# Substitutions in a minibinder against a bacterial group II intron maturase-specific domain-containing protein

Target sequence: MGGRWEARPHNDSVRSFQRKLKQLTKRSWSMSFRERIKRLNWVIRGWINYFRIGKMKGHMQRIDGRLRTRLRIIAWKQWKTSRKRFQALVMLGIPEWMARQSTGFGNHYQAVAKTAGLRKISKEIFSRMGLVSCLDYYLR

Starting binder: MPLSEAEKDAMDEAIDELMESAGEALGAIREYLVKQGNPKAEKLLDKLDDNAFKQLDELDDEMDKIIDQ

In silico complex, binder last:
């Protein structure tokens, strides 16, 4: 208890964690979004439980942001149109009104395309799909 | 000369940001083409999209080798 110094995780360990998450977010994998989230959650929980001995808040925030960016890329590739993205989000349990806001499905095509380019699957939507946030898990 | 941790992070972020921006732009074009009903242009866009992300994935893998040395 007294006198112990907080240790930072090895940069190699954090980098290795990032590479594992990156492998699970390669678009060349023919894996359903539901299965991908399941596997991501196992890696996230396992690594944080093992390495929860240092100050990692900044690392967790960055990793979360990059993970969400990579998952959006996969979603854009797998669900190429706003209609397909909407249908996929609904099948993953997202309420229809939220799926419409995230994808712009059902709006004027030109305006939707430009607005959809600025609309992103949010942290809240990923959470509703079951994705574990590295930061939120670390802070528990 | 090894990369700093900041340079490694910047390289990882840059490739991901490029991929996301490309996906958004290609998606916007695709919405337009689907509305117009131009199957030849849609097929061309599909090929461009697949080739672009394949090459970016390969570049990303090569950058990982450099970063992880």
């Amino acid at each position: 208890m007294g006198g112990r110094w907080e240790a930072r995780p090895h940069n190699d360990s954090v980098r290795s964690f990032q590479r594992k998450l990156k492998q699970l977010t390669k678009r060349s994998w023919s894996m359903s979004f539901r299965e991908r989230i399941k596997r991501l959650n196992w890696v996230i929980r396992g690594w944080i439980n093992y390495f929860r001995i240092g100050k990692m808040k900044g690392h967790m925030q960055r990793i979360d942001g990059r993970l969400r960016t990579r998952l959006r890329i996969i979603a854009w590739k797998q669900w190429k149109t706003s209609r397909k993205r909407f249908q996929a989000l609904v099948m993953l349990g997202i309420p229809e009104w939220m799926a419409r806001q995230s994808t712009g499905f059902g709006n004027h095509y030109q305006a939707v395309a430009k607005t959809a380019g600025l609309r992103k699957i949010s942290k809240e939507i990923f959470s509703r799909m079951g994705l574990v946030s590295c930061l939120d898990y670390y802070l528990r | 000369m090894p990369l700093s941790e900041a340079e490694k992070d910047a390289m990882d972020e840059a490739i991901d940001e490029l991929m996301e921006s490309a996906g958004e732009a290609l998606g916007a074009i695709r919405e337009y083409l689907v509305k117009q009903g131009n199957p030849k242009a849609e097929k061309l866009l599909d090929k461009l999209d697949d080739n672009a992300f394949k090459q970016l994935d390969e570049l990303d893998d090569e950058m990982d080798k450099i970063i992880d040395q």

All structures and binding effects reported here were predicted, and none was measured.

## M19S+D46Y

After M19S+D46Y, the binder was predicted to bind more loosely than the starting design, the first reference. In helix 1, M19 had packed against target I73, which the short serine only grazed. In helix 2, Y46 traded a salt bridge with target K80 for packing. Either loss could have mattered.

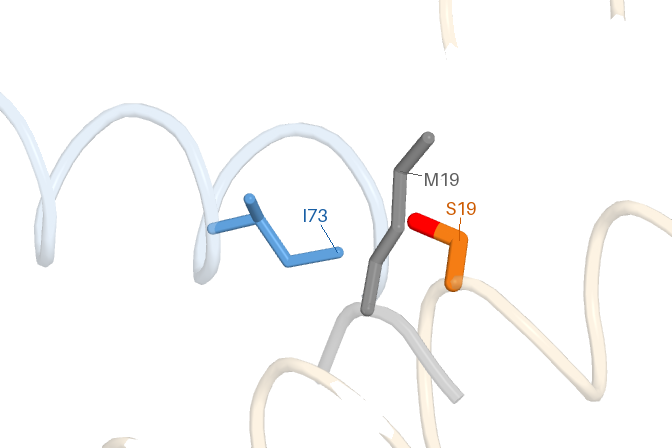
M19S beside target I73, with the old side chain gray, the new one orange and target residues blue. Each close-up shows one of several predicted models, with close polar atoms joined by dashes; the text follows the consensus of the predictions, so the two can differ.

## M19Q+E31D

For M19Q+E31D, predicted binding was greatly diminished, and no reliable binding geometry emerged. M19 had covered target I73, while E31, also in helix 1, had packed against target T81 and S82 and hydrogen-bonded to S82. Their contributions could not be separated.

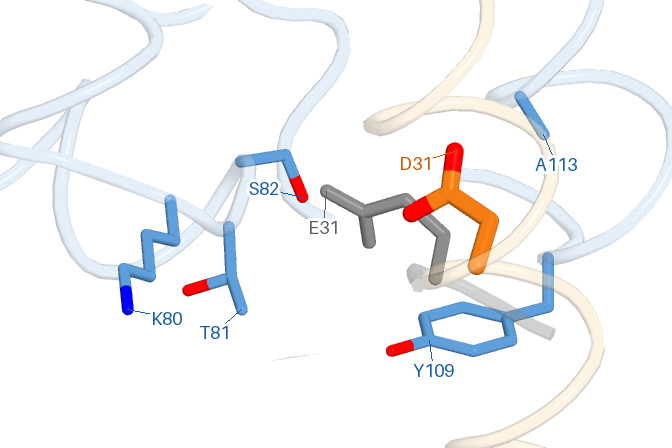
E31D, overlaid on the earlier pose, with target K80, T81 and S82.

## G27N+A28K

With G27N+A28K, the complex was predicted to be more stable. In helix 1, G27 had hardly reached target R85, whereas N27 hydrogen-bonded to the backbone of target W76 and packed against W76 and K80. Neither A28 nor K28 made a lasting contact, so asparagine filling a vacant site was the likelier explanation. This candidate became the reference.

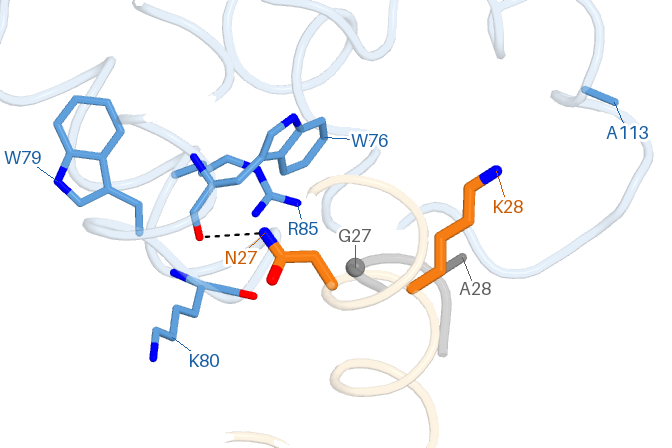
G27N+A28K with target W76, W79, K80 and R85.

## E31R+D61V

Swapping in E31R+D61V left a far weaker predicted binder that could not be placed reliably. E31 had hydrogen-bonded to the target S82 backbone, and D61 in helix 2 had paired with target K26. Removing these acids and adding arginine plausibly suited the basic target surface poorly.

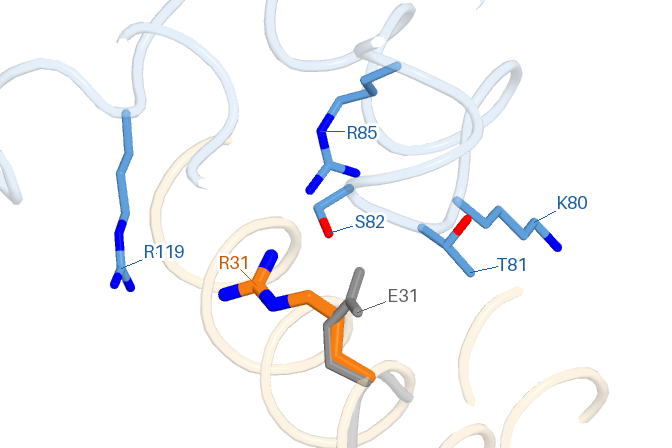
E31R, overlaid on the earlier pose, with target K80, T81, S82 and R85.

## E24I+D64W

Following E24I+D64W, the modelled complex showed severely impaired binding and an uncertain arrangement. E24 in helix 1 had rested on target W76. D64 in helix 2 had formed salt bridges with target R19 and K22, which a bulky, neutral tryptophan could not supply. That was a possible cause, though not an isolated one.

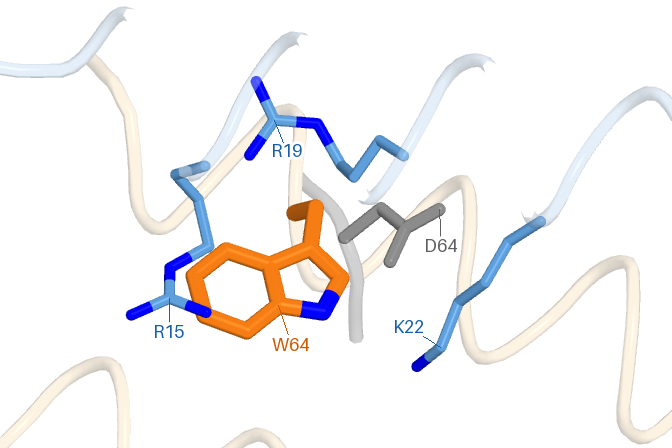
D64W with target R15, R19 and K22.

## N27E+D50L

After N27E+D50L, the binder was expected to bind much more loosely, with no dependable placement. D50 in helix 2 had no stable contact in the reference, but N27 had hydrogen-bonded to the target W76 backbone. Glutamate lacks the amide donor, which may have contributed.

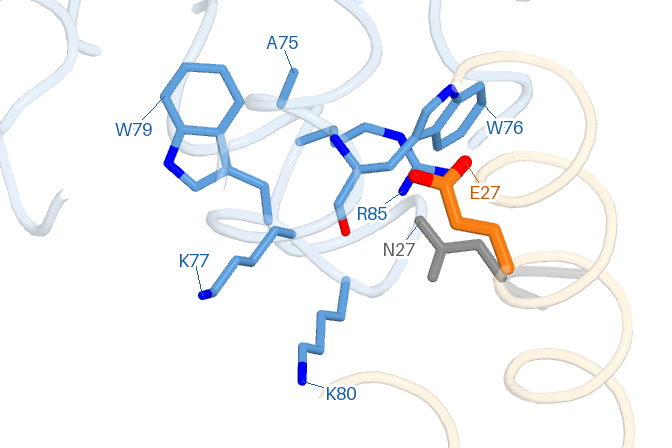
N27E, overlaid on the earlier pose, with target W76, K77, K80 and R85.

## D61W+D64I

For D61W+D64I, computed binding was sharply diminished, and the docking was unresolved. These neighbors on helix 2 had paired with target K26 and with target R19 and K22, respectively. Hydrophobic replacements presumably left that basic patch short of countercharge.

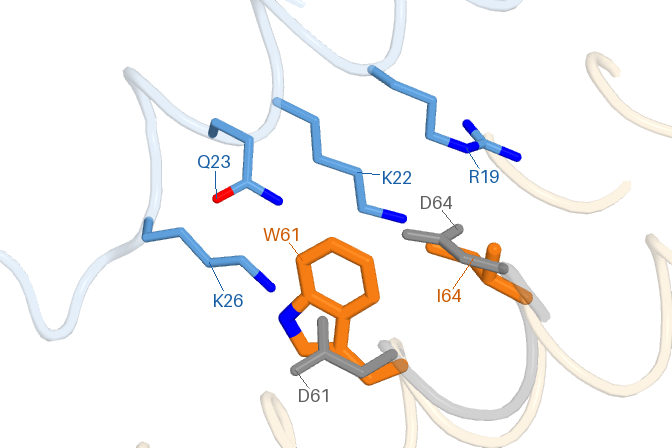
D61W+D64I, overlaid on the earlier pose, with target R19, K22 and K26.

## F53H+D68N

With F53H+D68N, the complex was expected to be far less stable and had no trustworthy structure. In helix 2, F53 had packed against target R27, and D68 had formed a salt bridge with target R19. Histidine offered less nonpolar surface and asparagine no charge, and either could have been responsible.

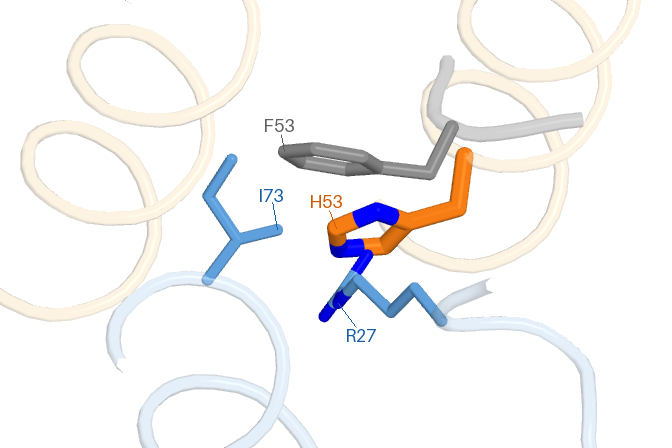
F53H, overlaid on the earlier pose, with target R27 and I73.

## E13M+N27D

Swapping in E13M+N27D gave a weaker predicted binder. E13 in helix 1 had only brushed target R62 and R66, and M13 found no regular partner. D27 gained a salt bridge with target R85 but gave up the W76 backbone hydrogen bond and the packing on W76 and K80. Binder E31 also lost its hydrogen bond to target S82. Here, a neutral amide seemed more useful than another charge pair.

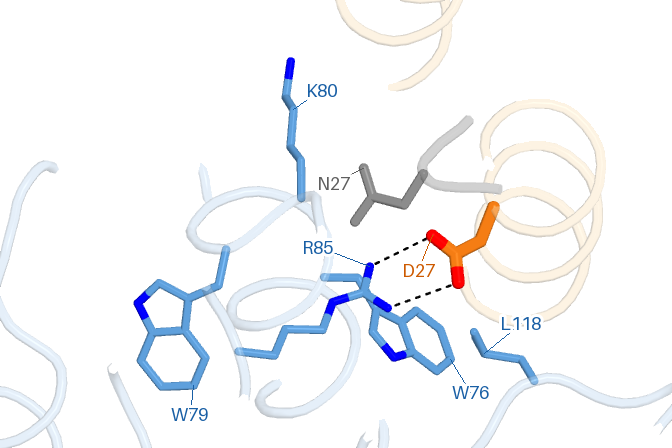
N27D with target W76, K80 and R85.

## E13D+E24D

Following E13D+E24D, the complex showed essentially unchanged predicted binding. D13 formed a salt bridge with target R66, and D24 kept the packing on target W76. Binder N27 exchanged its W76 hydrogen bond for one to target R85, while binder M19 and E20 left target I73. Gains and losses may have cancelled, and the reference stayed.

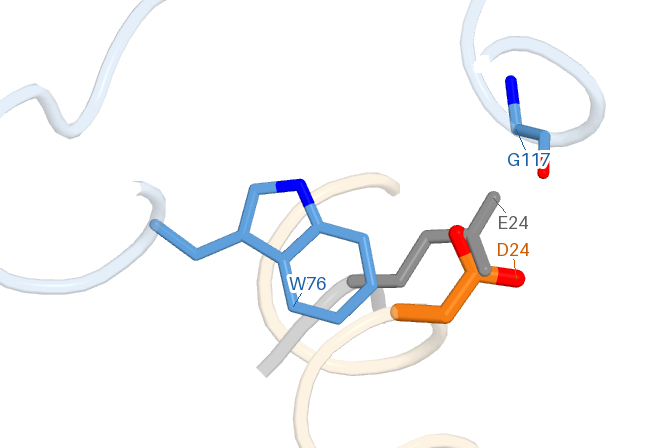
E24D with target W76 and G117.

## D9F+E20M

After D9F+E20M, the binder was predicted to bind more loosely. Both sat in helix 1. F9 still packed against target R62 but lost the salt bridges to R15 and R62. M20 spread across target T69, R72, I73, W76 and K120, without the salt bridge E20 had made to R72. Broader packing apparently did not repay the lost charge pairs.

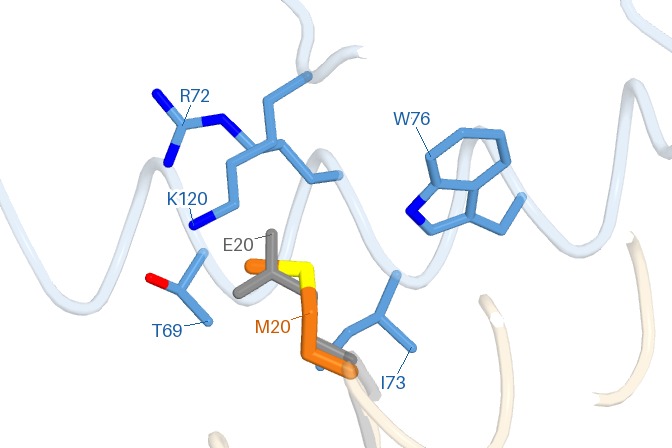
E20M with target T69, R72, I73, W76 and K120.

## M19Q+D61K

For M19Q+D61K, predicted binding was greatly diminished, leaving the binder's position in doubt. Glutamine put a polar group where M19 had met target I73. Lysine put a positive charge where D61 had paired with target K26, so repulsion was a plausible contributor.

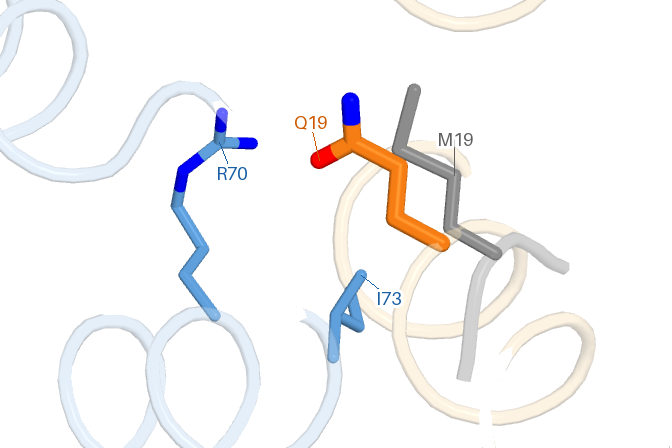
M19Q, overlaid on the earlier pose, with target R70 and I73.

## E20L+D49L

With E20L+D49L, the complex was predicted to be less stable. L20 kept target T69 and I73 and reached L118 and R119, but lost the R72 salt bridge. In helix 2, L49 packed on target W76 instead of pairing with target R27. Binder N27 also lost its backbone hydrogen bond. Again, nonpolar contact seemed a poor exchange for these polar interactions.

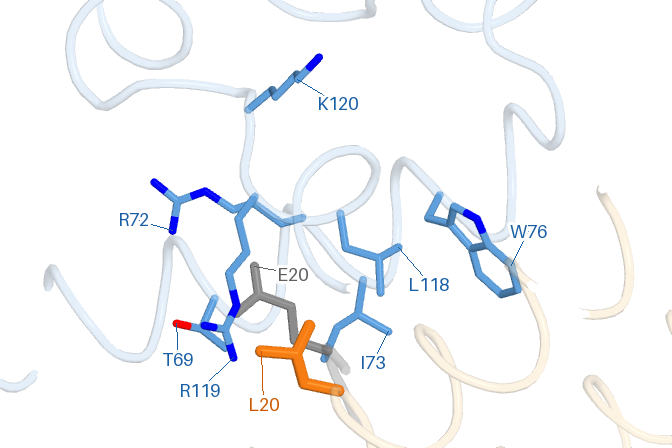
E20L with target T69, R72, I73, L118 and R119.

## E20P

Swapping in E20P alone left a much weaker predicted binder. Proline kept target T69 but lost I73 and the R72 salt bridge. The binder shifted, separating its D9 from target R62. Proline lacks a backbone amide hydrogen, so strain in helix 1 probably compounded the missing charge.

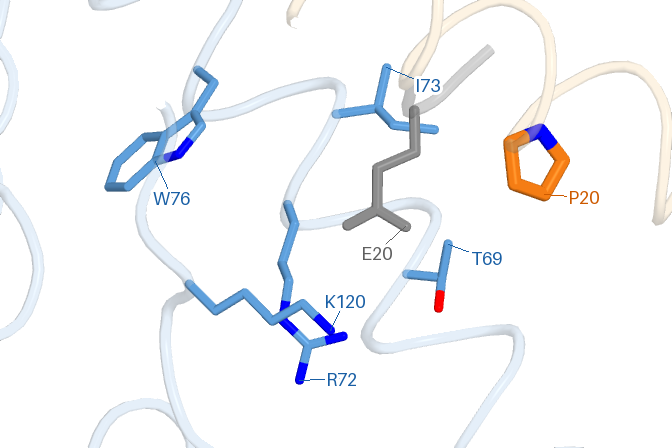
E20P with target T69, R72 and I73.

## E20Q+E31D

Following E20Q+E31D, the modelled complex showed impaired binding. Q20 retained target I73 but neither the T69 packing nor the R72 salt bridge. D31 only skimmed target K80, T81 and R85, without the hydrogen bond E31 had made to S82. Every replacement of E20 had removed its charge and fared worse, suggesting that the acid mattered.

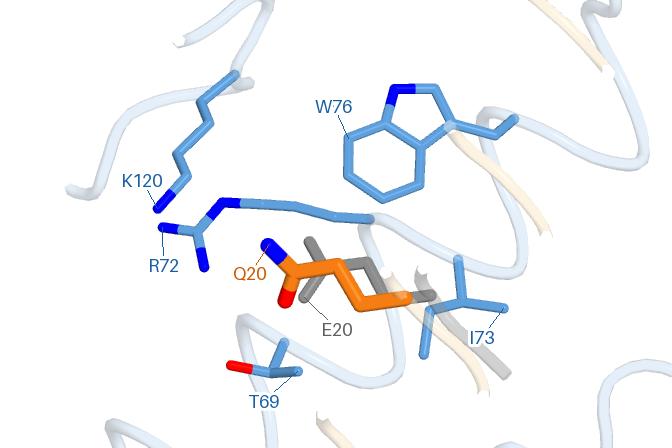
E20Q with target T69, R72 and I73.

## E24I+E31D

After E24I+E31D, the binder was predicted to bind tighter. I24 packed on target W76 as E24 had, now with a wholly nonpolar side chain suited to the ring. D31 lost the packing on target T81 but hydrogen-bonded to both the backbone and side chain of S82. Each substitution had appeared in poorer candidates, so context evidently mattered, and neither could be credited alone. Both entered the reference.

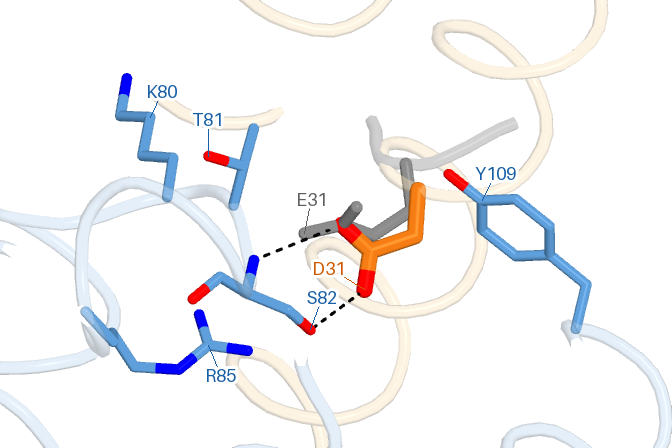
E31D with target K80, T81, S82 and R85.

## M19Q

For M19Q alone, computed binding was diminished. Glutamine still packed against target I73, while binder D16 lost its packing on target R70. Together with the serine candidate, this suggested that I73 favored a nonpolar partner, and that contact alone was insufficient.

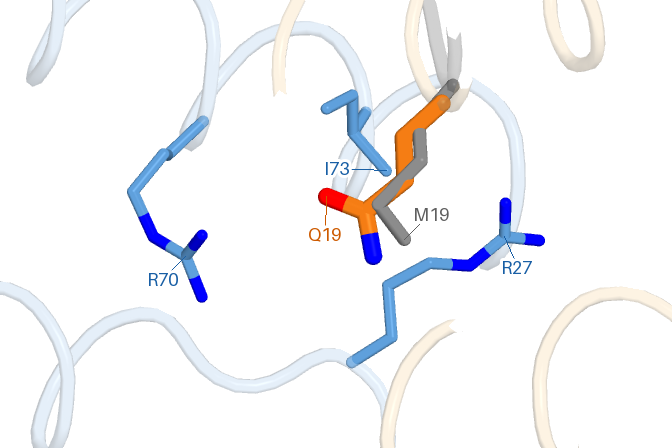
M19Q with target R27, R70 and I73.

## R30K

With R30K, the complex was expected to be less stable. In helix 1, R30 had packed against target K80 and T81 despite the nearby like charge. K30 instead hydrogen-bonded to the target K77 backbone, and the binder moved, breaking the salt bridge between its D9 and target R62. Arginine's broad guanidinium group may have helped hold the alignment.

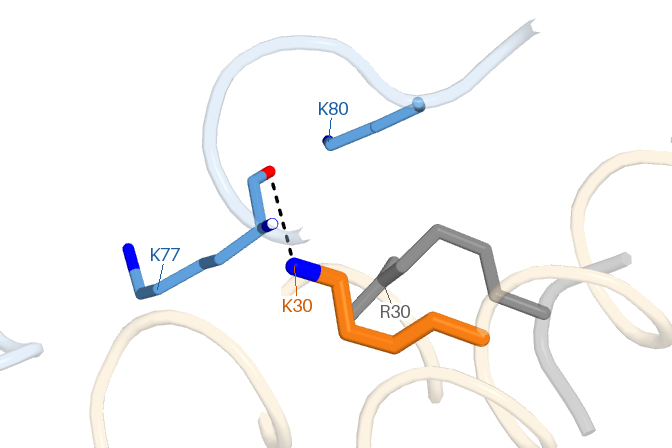
R30K with target K77 and K80, the old binder overlaid on the new pose.

## D12Q

Swapping in D12Q gave a stronger predicted binder. In helix 1, D12 had formed salt bridges with target R15, R19 and R66. Q12 hydrogen-bonded to R15 and R66 and kept the R66 packing, while binder D64 lost its salt bridge with R19. The contacts did not readily explain the gain. This candidate became the reference.

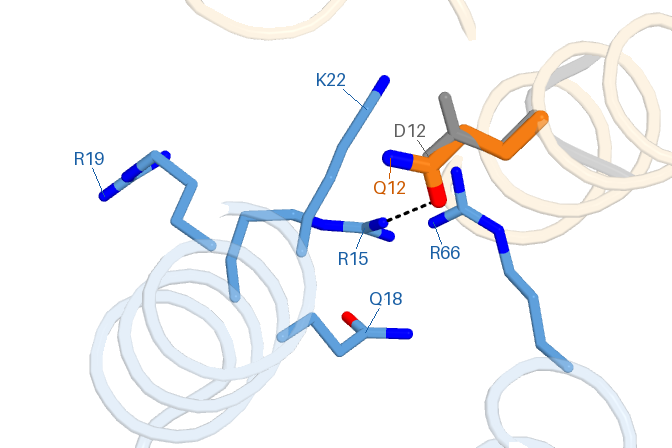
D12Q with target R15, R19 and R66.

## Final design

The best design carried D12Q+E24I+G27N+A28K+E31D. It was predicted to bind far better than the start, with a confidently modelled interface.

Final binder: MPLSEAEKDAMQEAIDELMESAGIALNKIRDYLVKQGNPKAEKLLDKLDDNAFKQLDELDDEMDKIIDQ

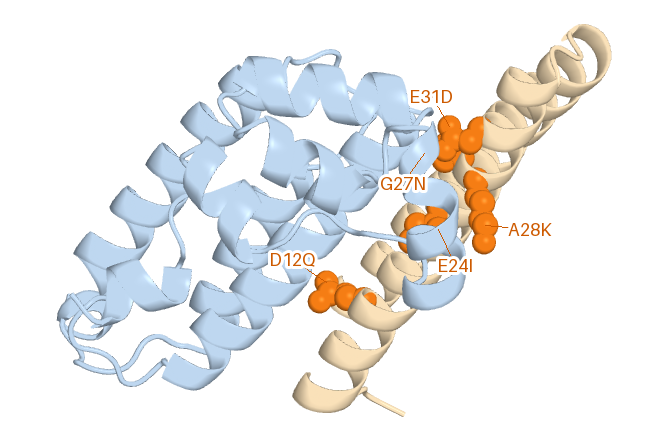
The final complex, with the target pale blue, the binder pale orange and side chains differing from the start as orange spheres.

## What the target favored

The predictions favored acidic residues along this basic surface. On binder helix 1, D9 paired with target R15 and R62, D16 with R66 and R70, and E20 with R72 and K120. On helix 2, D60, D61, D64 and D68 faced target R19, K22, K26 and R70. Several of these were tested only in paired substitutions, and D16 and D60 not at all.

Charge was not favored everywhere. The best predicted binder had neutral amides at position 12, against target R15 and R66, and position 27, against the W76 backbone. It placed nonpolar M19 on target I73, I24 on W76 and F53 on R27 and K77. Its R30 packed on target K80 and T81, and a short acid at 31 hydrogen-bonded to S82.

The predictions argued against proline at 20, polar residues at 19 and lysine at 30. With less certainty about individual causes, they also disfavored acids at 27 and the loss or reversal of charge at 9, 20, 61, 64 and 68.